A phenylalanine stands on a loop at one edge of this site, beside a helix bearing valine, proline and leucine. The target is dephospho-CoA kinase from Fluviicola, and the binder is an 82-residue miniprotein with three helices.

Target: MTKVIGITGGIGSGKSVVSKILQLIGYPVYSSDQRAKEIMHEDQKIIQQLTSLFGNQAYLNKELNRPFIASQIFQDDSKRIQMNQIVHPAVRADFKRWTENQVSHLVFQESALLFETGNYKAFDGVILVTASEKVRLERIKLRDNLSEKEIRGRFNSQMLEEEKKKLTPFVIYNNGDVFLVPQILDLLKRI

Starting binder: DRREEVEEALRFFEAQFLAFFDDDPELKKRAKRLVKKMKKLFKSNSFFSSSSSSSSSSSSKALRRQIRAEVEELLRKKDEKD

Computed backbone of the complex, before any changes:
Amino acid sequence: MTKVIGITGGIGSGKSVVSKILQLIGYPVYSSDQRAKEIMHEDQKIIQQLTSLFGNQAYLNKELNRPFIASQIFQDDSKRIQMNQIVHPAVRADFKRWTENQVSHLVFQESALLFETGNYKAFDGVILVTASEKVRLERIKLRDNLSEKEIRGRFNSQMLEEEKKKLTPFVIYNNGDVFLVPQILDLLKRI
Amino acid sequence: DRREEVEEALRFFEAQFLAFFDDDPELKKRAKRLVKKMKKLFKSNSFFSSSSSSSSSSSSKALRRQIRAEVEELLRKKDEKD
Repeated sequence: MTKVIGITGGIGSGKSVVSKILQLIGYPVYSSDQRAKEIMHEDQKIIQQLTSLFGNQAYLNKELNRPFIASQIFQDDSKRIQMNQIVHPAVRADFKRWTENQVSHLVFQESALLFETGNYKAFDGVILVTASEKVRLERIKLRDNLSEKEIRGRFNSQMLEEEKKKLTPFVIYNNGDVFLVPQILDLLKRI
Repeated sequence: DRREEVEEALRFFEAQFLAFFDDDPELKKRAKRLVKKMKKLFKSNSFFSSSSSSSSSSSSKALRRQIRAEVEELLRKKDEKD
């Protein structure tokens, strides 16, 4: 039936560009991060659960109070875990419904940390978007105004790119020296 | 904003997509026609996000399906020659 393909990549890899190109070609692409944000504003059960977990400051004028929540989960791993236990099942259910409404033999889900969490095993395949450490470092420095030390700390919290490559045959290199679209088109022939 | 992101992605796509078919003038001509169709779709304000979680127009879904089918046919034709 419909194949479900994950799109993932480490910080600074450019996975969102790959996702946009697939959308341009006419493939359905689900953004887990974007849908999680929408669900946290639309779903009254989720809003009530987040308010119970974080208190009335979780929302400000019906908008998610992101700085407050970020500070809470940075300080408290238990709250981070509990938030994930609220949000991840809602996103999973939303993705299932979204998939059932698609008319395509292929659908894609863009999601961070698919390899690190083991979630890649639930997909029919996973596209790894990767780039050299040098390229990723430069992109993040320009984007986020972070020190090299801070950026390398974030790299160290993620699985090594070499290890990820062992878990999927579908790798796209986004170093800026090789065309991205031909790689995507070649990959589509192999899925 | 979102329109800017689509326009940027389309620029990357067009140049590289057409280059993929440089070795076959007939396929490249078909690819050019497809890119023109894609540009018209995006000018009509049928953006990607309009279909992210709920209904998009049936004509927009049909066009996306048609574009996808044409891309897949171009890939199949190229694979036959390789």

All structures and binding changes here come from computation, not measurement.

That phenylalanine is the target's Phe179. The binder's first helix lies across it and the target's Ile21, Leu24, Val181 and Leu185, while the third follows the target's Ile25, Gly26 and Tyr27. Each design mutates the parent, the best binder so far.

## Design 1

Problem: Does Phe20Tyr + Ser51Gly + Arg64Gln make the starting binder bind better?

Solution: Yes, predicted binding goes up. In the first helix, Tyr20 keeps the ring's contacts with target Pro182, Leu185 and Asp186, and adds hydrogen bonds to Asp186 and Lys189. A hydroxyl suits this border between greasy and charged surface, though its contribution is not isolated. Gln64 settles against target Gly26, and Gly51 gives up a marginal loop contact. This becomes the parent.

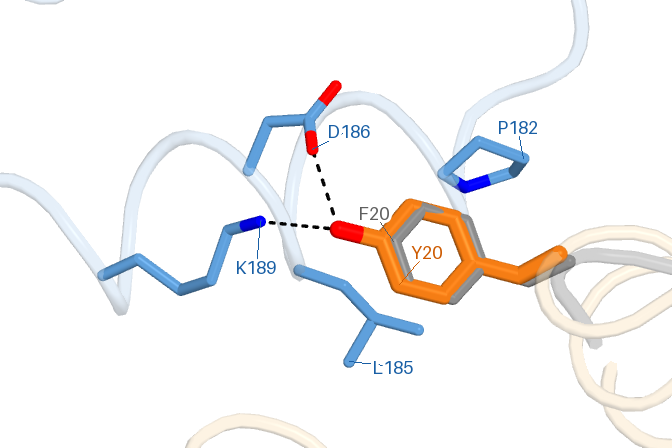
Phe20Tyr beside Pro182, Leu185, Asp186 and Lys189, with the old side chain gray, the new one orange and target residues blue. In every panel, a dashed line is a polar contact in that particular model; the description keeps to bonds found in a majority of the models.

## Design 2

Problem: Does Gln16Glu + Gln64Phe + Arg65Glu gain or lose affinity?

Solution: Neither; predicted affinity is conserved, and the parent stays. Like glutamine, Glu16 lies against target Phe179 and Val181 and hydrogen-bonds to the backbone of Leu180 and Val181. Either side chain offers oxygen to backbone NH groups. In the third helix, Phe64 and Glu65 still meet target Gly26 and Val103, respectively.

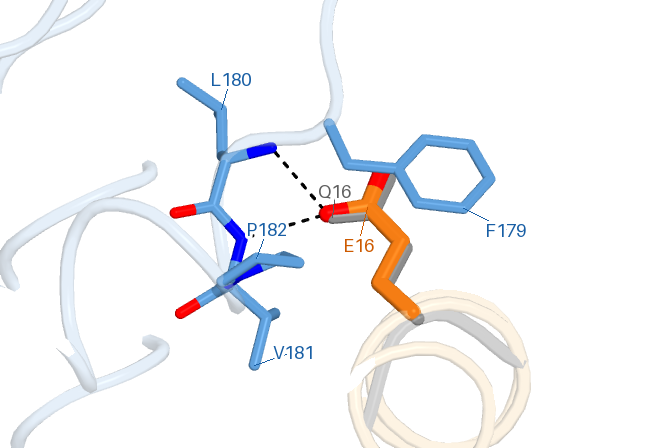
Gln16Glu beside target Phe179, Leu180, Val181 and Pro182.

## Design 3

Problem: If Leu10Ala + Gln16Leu + Phe17Leu + Lys61Val were built, would it beat the parent?

Solution: Probably not; it is predicted to fall far short, with no reliable placement on the target. Leu16 cannot make glutamine's backbone hydrogen bonds, and Leu17 replaces a ring resting on target Val181 and Leu185. Val61 cannot reproduce lysine's bond to the target's Asn101 backbone, while Ala10 shortens a minor contact. Several losses may add up.

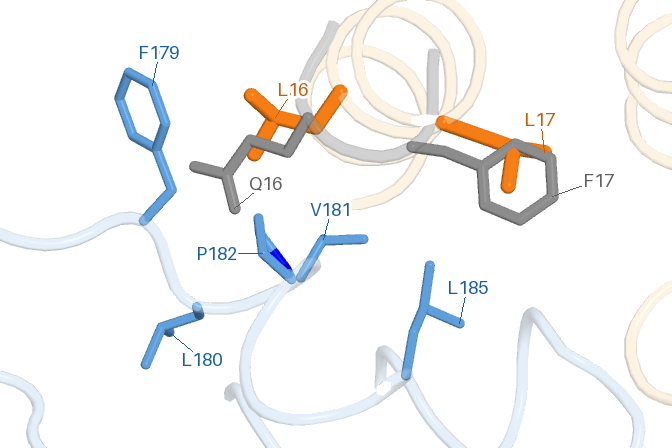
Gln16Leu + Phe17Leu near target Phe179, Leu180, Val181 and Leu185.

## Design 4

Problem: Compared with the parent, does Phe12Met + Phe17Tyr + Arg68His improve binding?

Solution: No, modelled binding declines sharply. Met12 loses the ring's contacts with target Ile21 and Leu180. His68 stays against target Gly26 and Tyr27 but lacks the hydrogen bonds Arg68 makes to the backbone of Ile25, Gly26 and Val103. Tyr17 still meets target Val181 and Leu185, although a hydroxyl may be costly in such nonpolar surroundings.

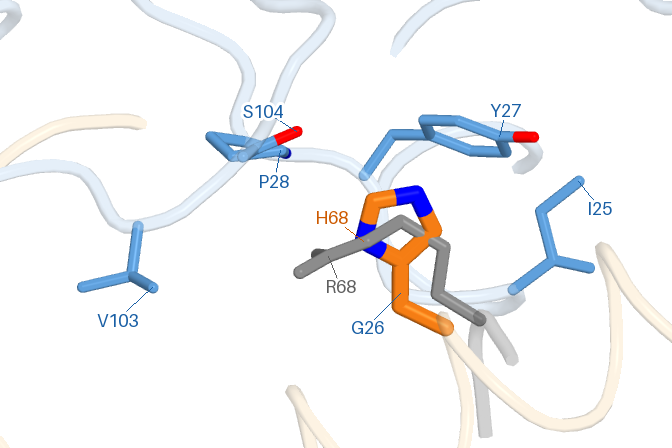
Arg68His beside the target's Ile25 to Pro28, Val103 and Ser104.

## Design 5

Problem: Evaluate the effect of Phe42Met + Arg68Ile + Asp82Phe on affinity.

Solution: No discernible effect is predicted. Ile68 also lacks arginine's hydrogen bonds, yet keeps contact with target Gly26, Tyr27 and Ser104, while binder Gln64 picks up a bond to the Gly26 backbone. Arginine therefore seems replaceable, and its lost bonds alone are unlikely to explain design 4. Met42 only grazes target Leu24, and terminal Phe82 finds no partner.

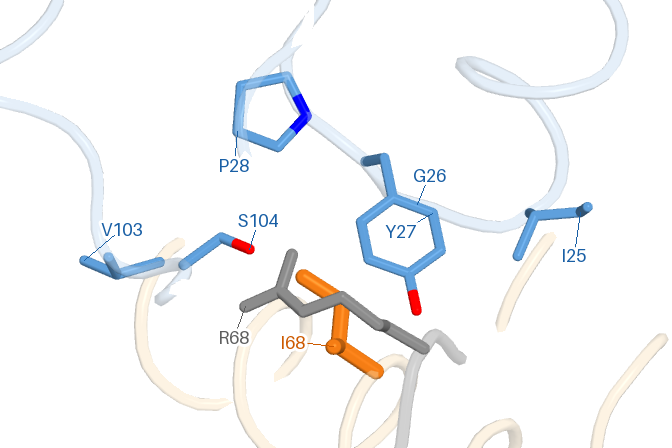
Arg68Ile near target Gly26, Tyr27, Val103 and Ser104.

## Design 6

Problem: Does Phe13Tyr + Gln16Tyr + Lys61His make the binder bind better?

Solution: No, it is predicted to bind worse, and the binder shifts. Tyr13 leaves phenylalanine's hydrophobic seat among target Ile21, Ile25 and Val181 for Leu24, perhaps because its hydroxyl fits poorly there. Tyr16 still touches target Phe179 and Val181 but loses the backbone hydrogen bonds, and His61 lets go of target Asn101.

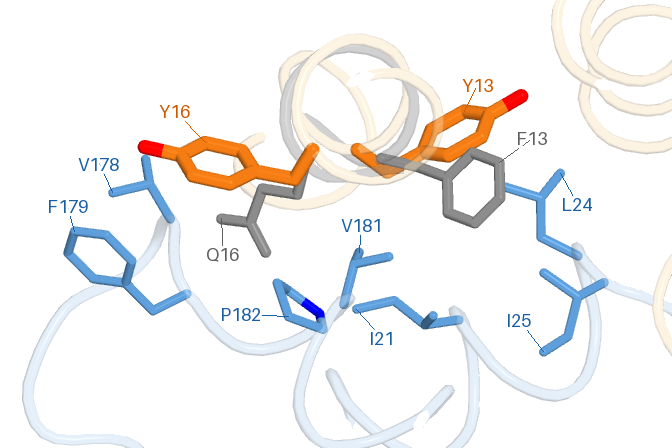
Gln16Tyr + Phe13Tyr near target Ile21, Leu24, Ile25, Phe179 and Val181.

## Design 7

Problem: Does Glu5Ala + Phe17Leu + Tyr20Asn + Leu75Glu gain or lose affinity?

Solution: It loses a great deal of predicted affinity, and no dependable complex emerges. In the parent, binder Phe17, Tyr20 and Leu75 all cover target Leu185. Shrinking the rings and charging the leucine plausibly strips that cover. Ala5 also removes a salt bridge to target Lys20.

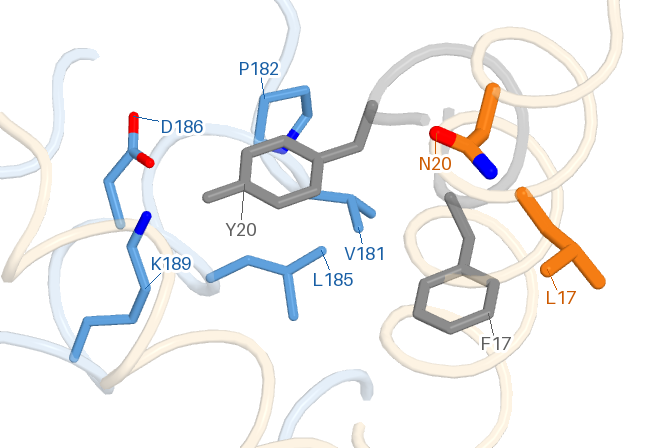
Tyr20Asn + Phe17Leu, overlaid on the parent's pose, near target Val181, Leu185, Asp186 and Lys189.

## Design 8

Problem: Would Val6Met + Phe12Gln + Gln16Glu + Phe47Tyr beat the parent?

Solution: Most likely, yes; predicted binding improves. The longer Met6 reaches target Lys20 and Leu24, which valine misses. Loop residue Tyr47 newly leans on target Leu24 and hydrogen-bonds to its backbone, as binder Phe42 loses touch with it. Glu16 preserves the backbone bonds, while Gln12 trades the ring's packing for faint contacts. The new contacts around Leu24 may help, but no mutation is tested alone. This becomes the parent.

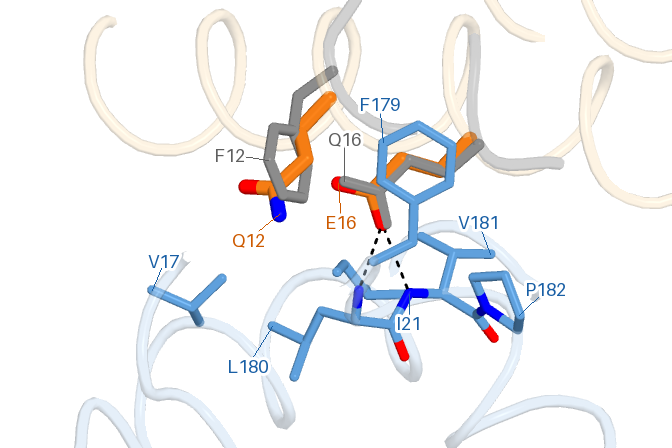
Gln16Glu + Phe12Gln near target Val17, Ile21, Phe179, Leu180 and Val181.

## Design 9

Problem: Compared with the new parent, does Phe13Met + Tyr47Lys + Ser54Phe + Arg68Leu improve binding?

Solution: No, computed binding is on a par, so the parent stays. Met13 keeps target Ile21 and Ile25 and exchanges Val181 for Leu24, suggesting that a flexible hydrophobe can serve. Leu68 holds target Gly26 and Tyr27 without arginine's hydrogen bonds. In the binder's loop, Lys47 loses target Leu24, while Phe54 finds Gly26, possibly compensating.

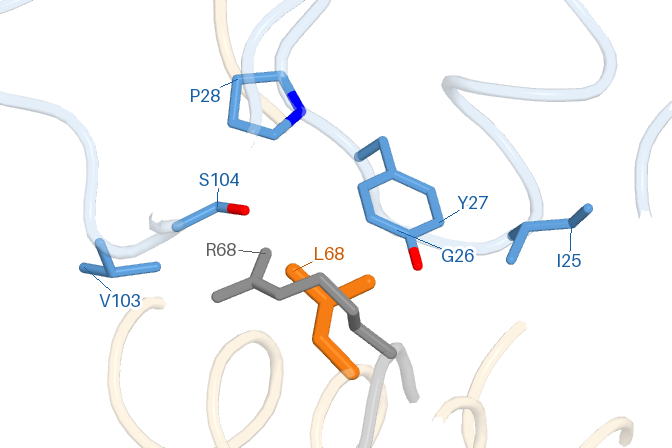
Arg68Leu near target Ile25, Gly26, Tyr27 and Ser104.

## Design 10

Problem: Evaluate how Ser49Glu + Ser50Pro + Ser52Gly affects affinity.

Solution: Predicted affinity is essentially unchanged. All lie in the binder's serine-rich loop, and only Ser52 brushes the target, at Gln23. None of the replacements makes a lasting contact, so charge and backbone flexibility seem to matter little here.

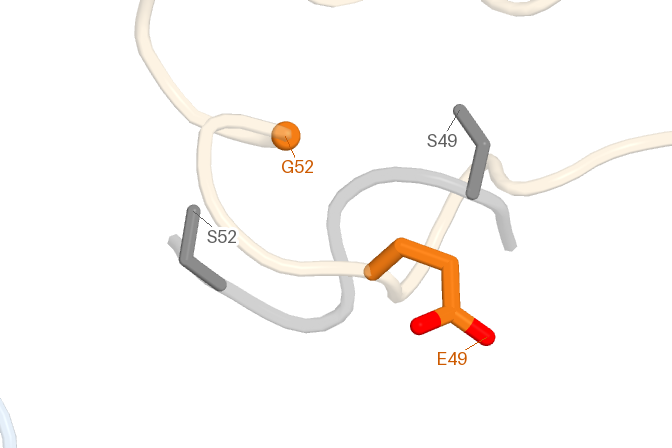
Ser52Gly + Ser49Glu, with the parent overlaid on the new pose and no target residue near enough to draw.

## Design 11

Problem: Does Glu16Ile + Tyr20Ala + Met38Lys + Glu72Ser make the binder bind better?

Solution: No, it is predicted to bind far worse, and its placement is uncertain. Ile16 cannot bond to the target's Leu180 and Val181 backbone, and Ala20 deletes both ring and hydroxyl. Lys38 puts charge where the second helix meets target Leu24. Ser72 is probably too short for glutamate's hydrogen bonds to target Tyr27 and His105. Any of these could contribute.

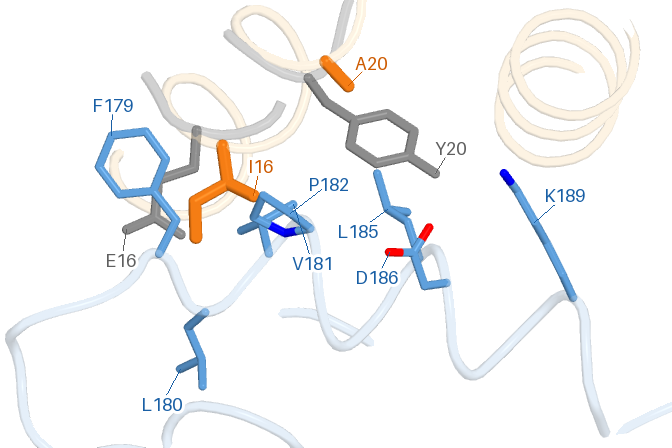
Glu16Ile + Tyr20Ala, overlaid on the parent's pose, near target Phe179, Val181, Leu185, Asp186 and Lys189.

## Design 12

Problem: Does Met6Tyr + Phe17Tyr + Ser55Ile + Arg68His gain or lose affinity?

Solution: It loses heavily in the prediction. Tyr6 exchanges target Leu24 for a hydrogen bond to Gln23, and Ile55 stays clear of the target. Tyr17 keeps the phenylalanine's partners, while His68 again sheds arginine's hydrogen bonds, and binder Glu72 loses its bond to target His105. Tyr17 and His68 also occur together in design 4, which casts suspicion on the pair without separating them.

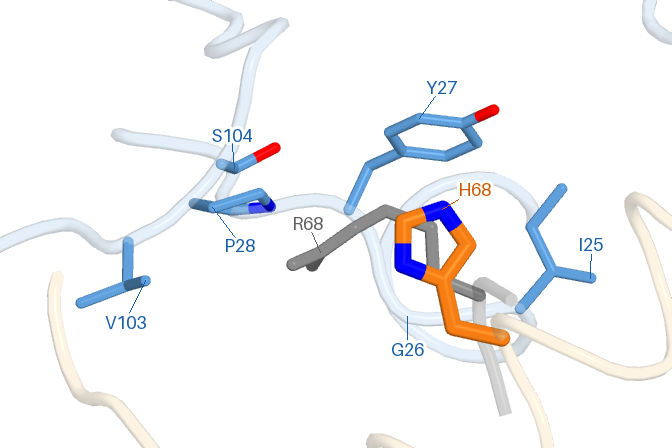
Arg68His beside target Ile25, Gly26, Tyr27 and Val103.

## Design 13

Problem: If built, would Phe48Ser + Ser58Pro + Arg65Glu + Asp79Ala beat the parent?

Solution: Probably not; they are expected to be even. Ala79, late in the third helix, gives up a salt bridge to target Lys189, and Glu65 loosens the contact with target Val103. Ser48 merely skims target Gln23, and Pro58 makes no contact. The salt bridge may be worth little because water competes for charges at the rim.

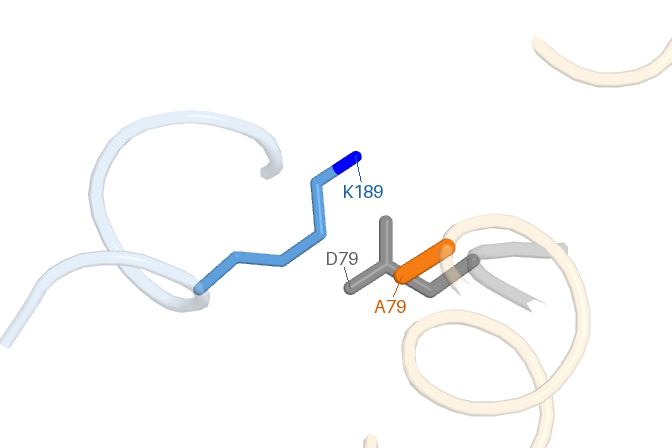
Asp79Ala beside target Lys189.

## Design 14

Problem: Compared with the parent, does Tyr47Asn + Phe48Val + Asp79Gly improve binding?

Solution: No, predicted binding is level. Asn47 loses tyrosine's packing and hydrogen bond at target Leu24, Val48 stays away from the target, and Gly79 abandons target Lys189. Both contacts appear dispensable, which cautions against crediting Tyr47 for the gain in design 8.

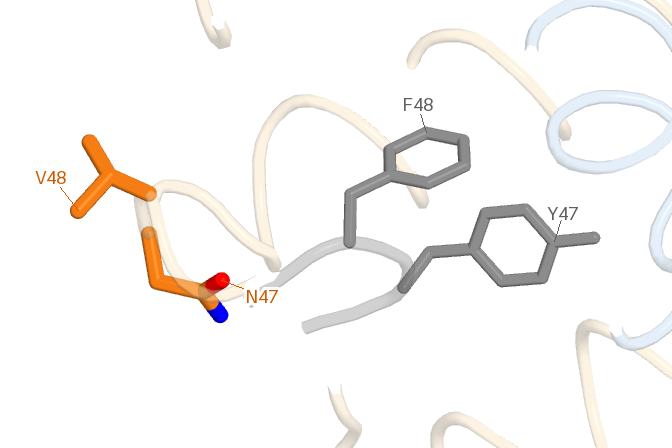
Tyr47Asn + Phe48Val, with the parent overlaid on the new pose and no target residue within drawing range.

## Design 15

Problem: Evaluate the effect of Gln12Tyr + Met38Ile + Ser53Leu + Ile67Tyr on affinity.

Solution: The prediction shows no clear change. Tyr12 makes firmer contact with target Val17 and Leu180, and Ile38 keeps methionine's hydrophobic contact with target Leu24. Leu53 only grazes the target. Tyr67 weakens the contact with target Ile25, and binder Phe13 trades Ile21 and Val181 for Leu24. Gains and losses may cancel.

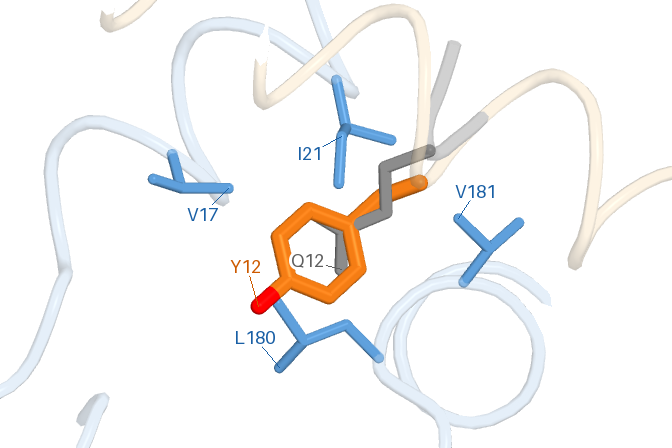
Gln12Tyr near target Val17, Ile21, Leu180 and Val181.

## Design 16

Problem: Does Leu10Thr + Phe17Leu + Ser52Leu make the binder bind better?

Solution: No, modelled binding is worse. Thr10 still meets target Leu24, but Leu17 keeps only Val181 and loses Leu185. Leu52 finds target Tyr30, Arg35 and Trp98, while binder Tyr47 releases Leu24. The new loop contacts are evidently not enough. Every design carrying Leu17 falls behind, suggesting that the ring's reach matters.

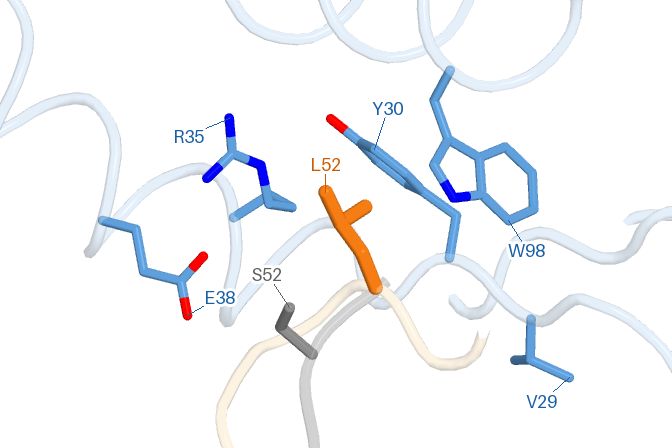
Ser52Leu near target Tyr30, Arg35, Glu38 and Trp98.

## Design 17

Problem: Does Phe13Lys + Ser52Asn + Arg68Asn gain or lose affinity?

Solution: Predicted affinity drops steeply, leaving no trustworthy binding arrangement. Lys13 brings charge to the hydrophobic seat formed by target Ile21, Ile25 and Val181, a likely penalty. Short, polar Asn68 may cover target Gly26 and Tyr27 less well than arginine, isoleucine or leucine. Asn52 alters a loop position with little contact to lose.

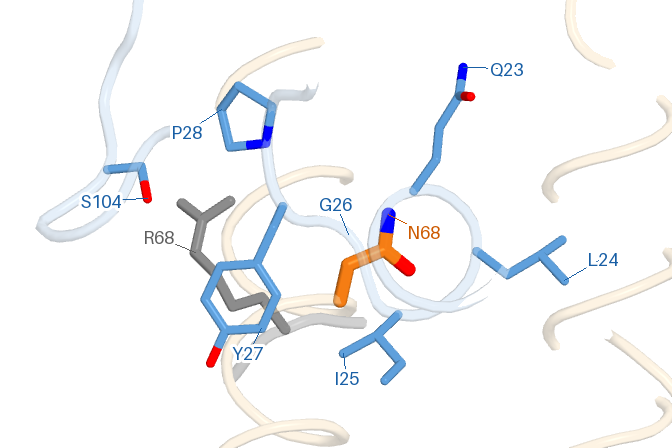
Arg68Asn, overlaid on the parent's pose, near target Ile25, Gly26, Tyr27 and Ser104.

## What the target wants

The best design overall is design 8, which is predicted to bind better than the start and has a confidently modelled interface. It carries Val6Met + Phe12Gln + Gln16Glu + Phe20Tyr + Phe47Tyr + Ser51Gly + Arg64Gln.

Final binder: DRREEMEEALRQFEAEFLAYFDDDPELKKRAKRLVKKMKKLFKSNSYFSSGSSSSSSSSSKALQRQIRAEVEELLRKKDEKD

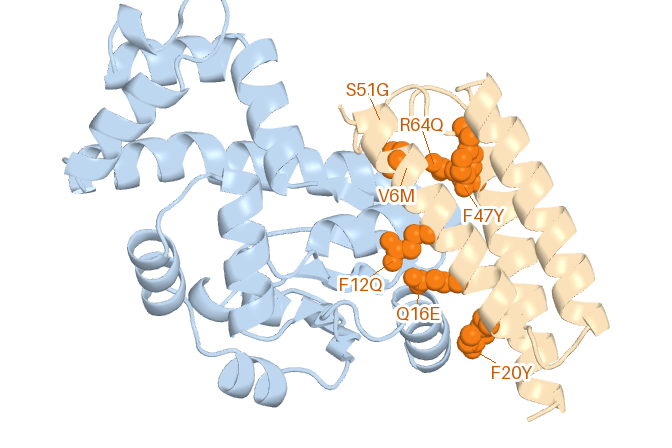
The final complex, with the target pale blue, the binder pale orange and side chains that differ from the start as orange spheres.

The predictions favor an interface carried by the binder's first helix. Position 13 suits phenylalanine, or methionine, against target Ile21 and Ile25. Position 16 suits glutamate or glutamine, bonding to the target's Leu180 and Val181 backbone. Position 17 favors phenylalanine across target Val181 and Leu185, and position 20 favors tyrosine, reaching target Asp186 and Lys189.

Around this core, the best design places Met6 and Met38 on target Leu24, Leu75 on Leu185 and Glu72 against Tyr27 and His105. Binder position 68 accepts arginine or an aliphatic side chain over target Gly26 and Tyr27. The binder's long loop and Asp79 tolerate considerable change.

Since mutations always come in groups, the warnings are inferences. The predictions disfavor lysine or tyrosine at binder position 13, hydrophobes at 16, leucine or tyrosine at 17, small residues at 20, and histidine or asparagine at 68.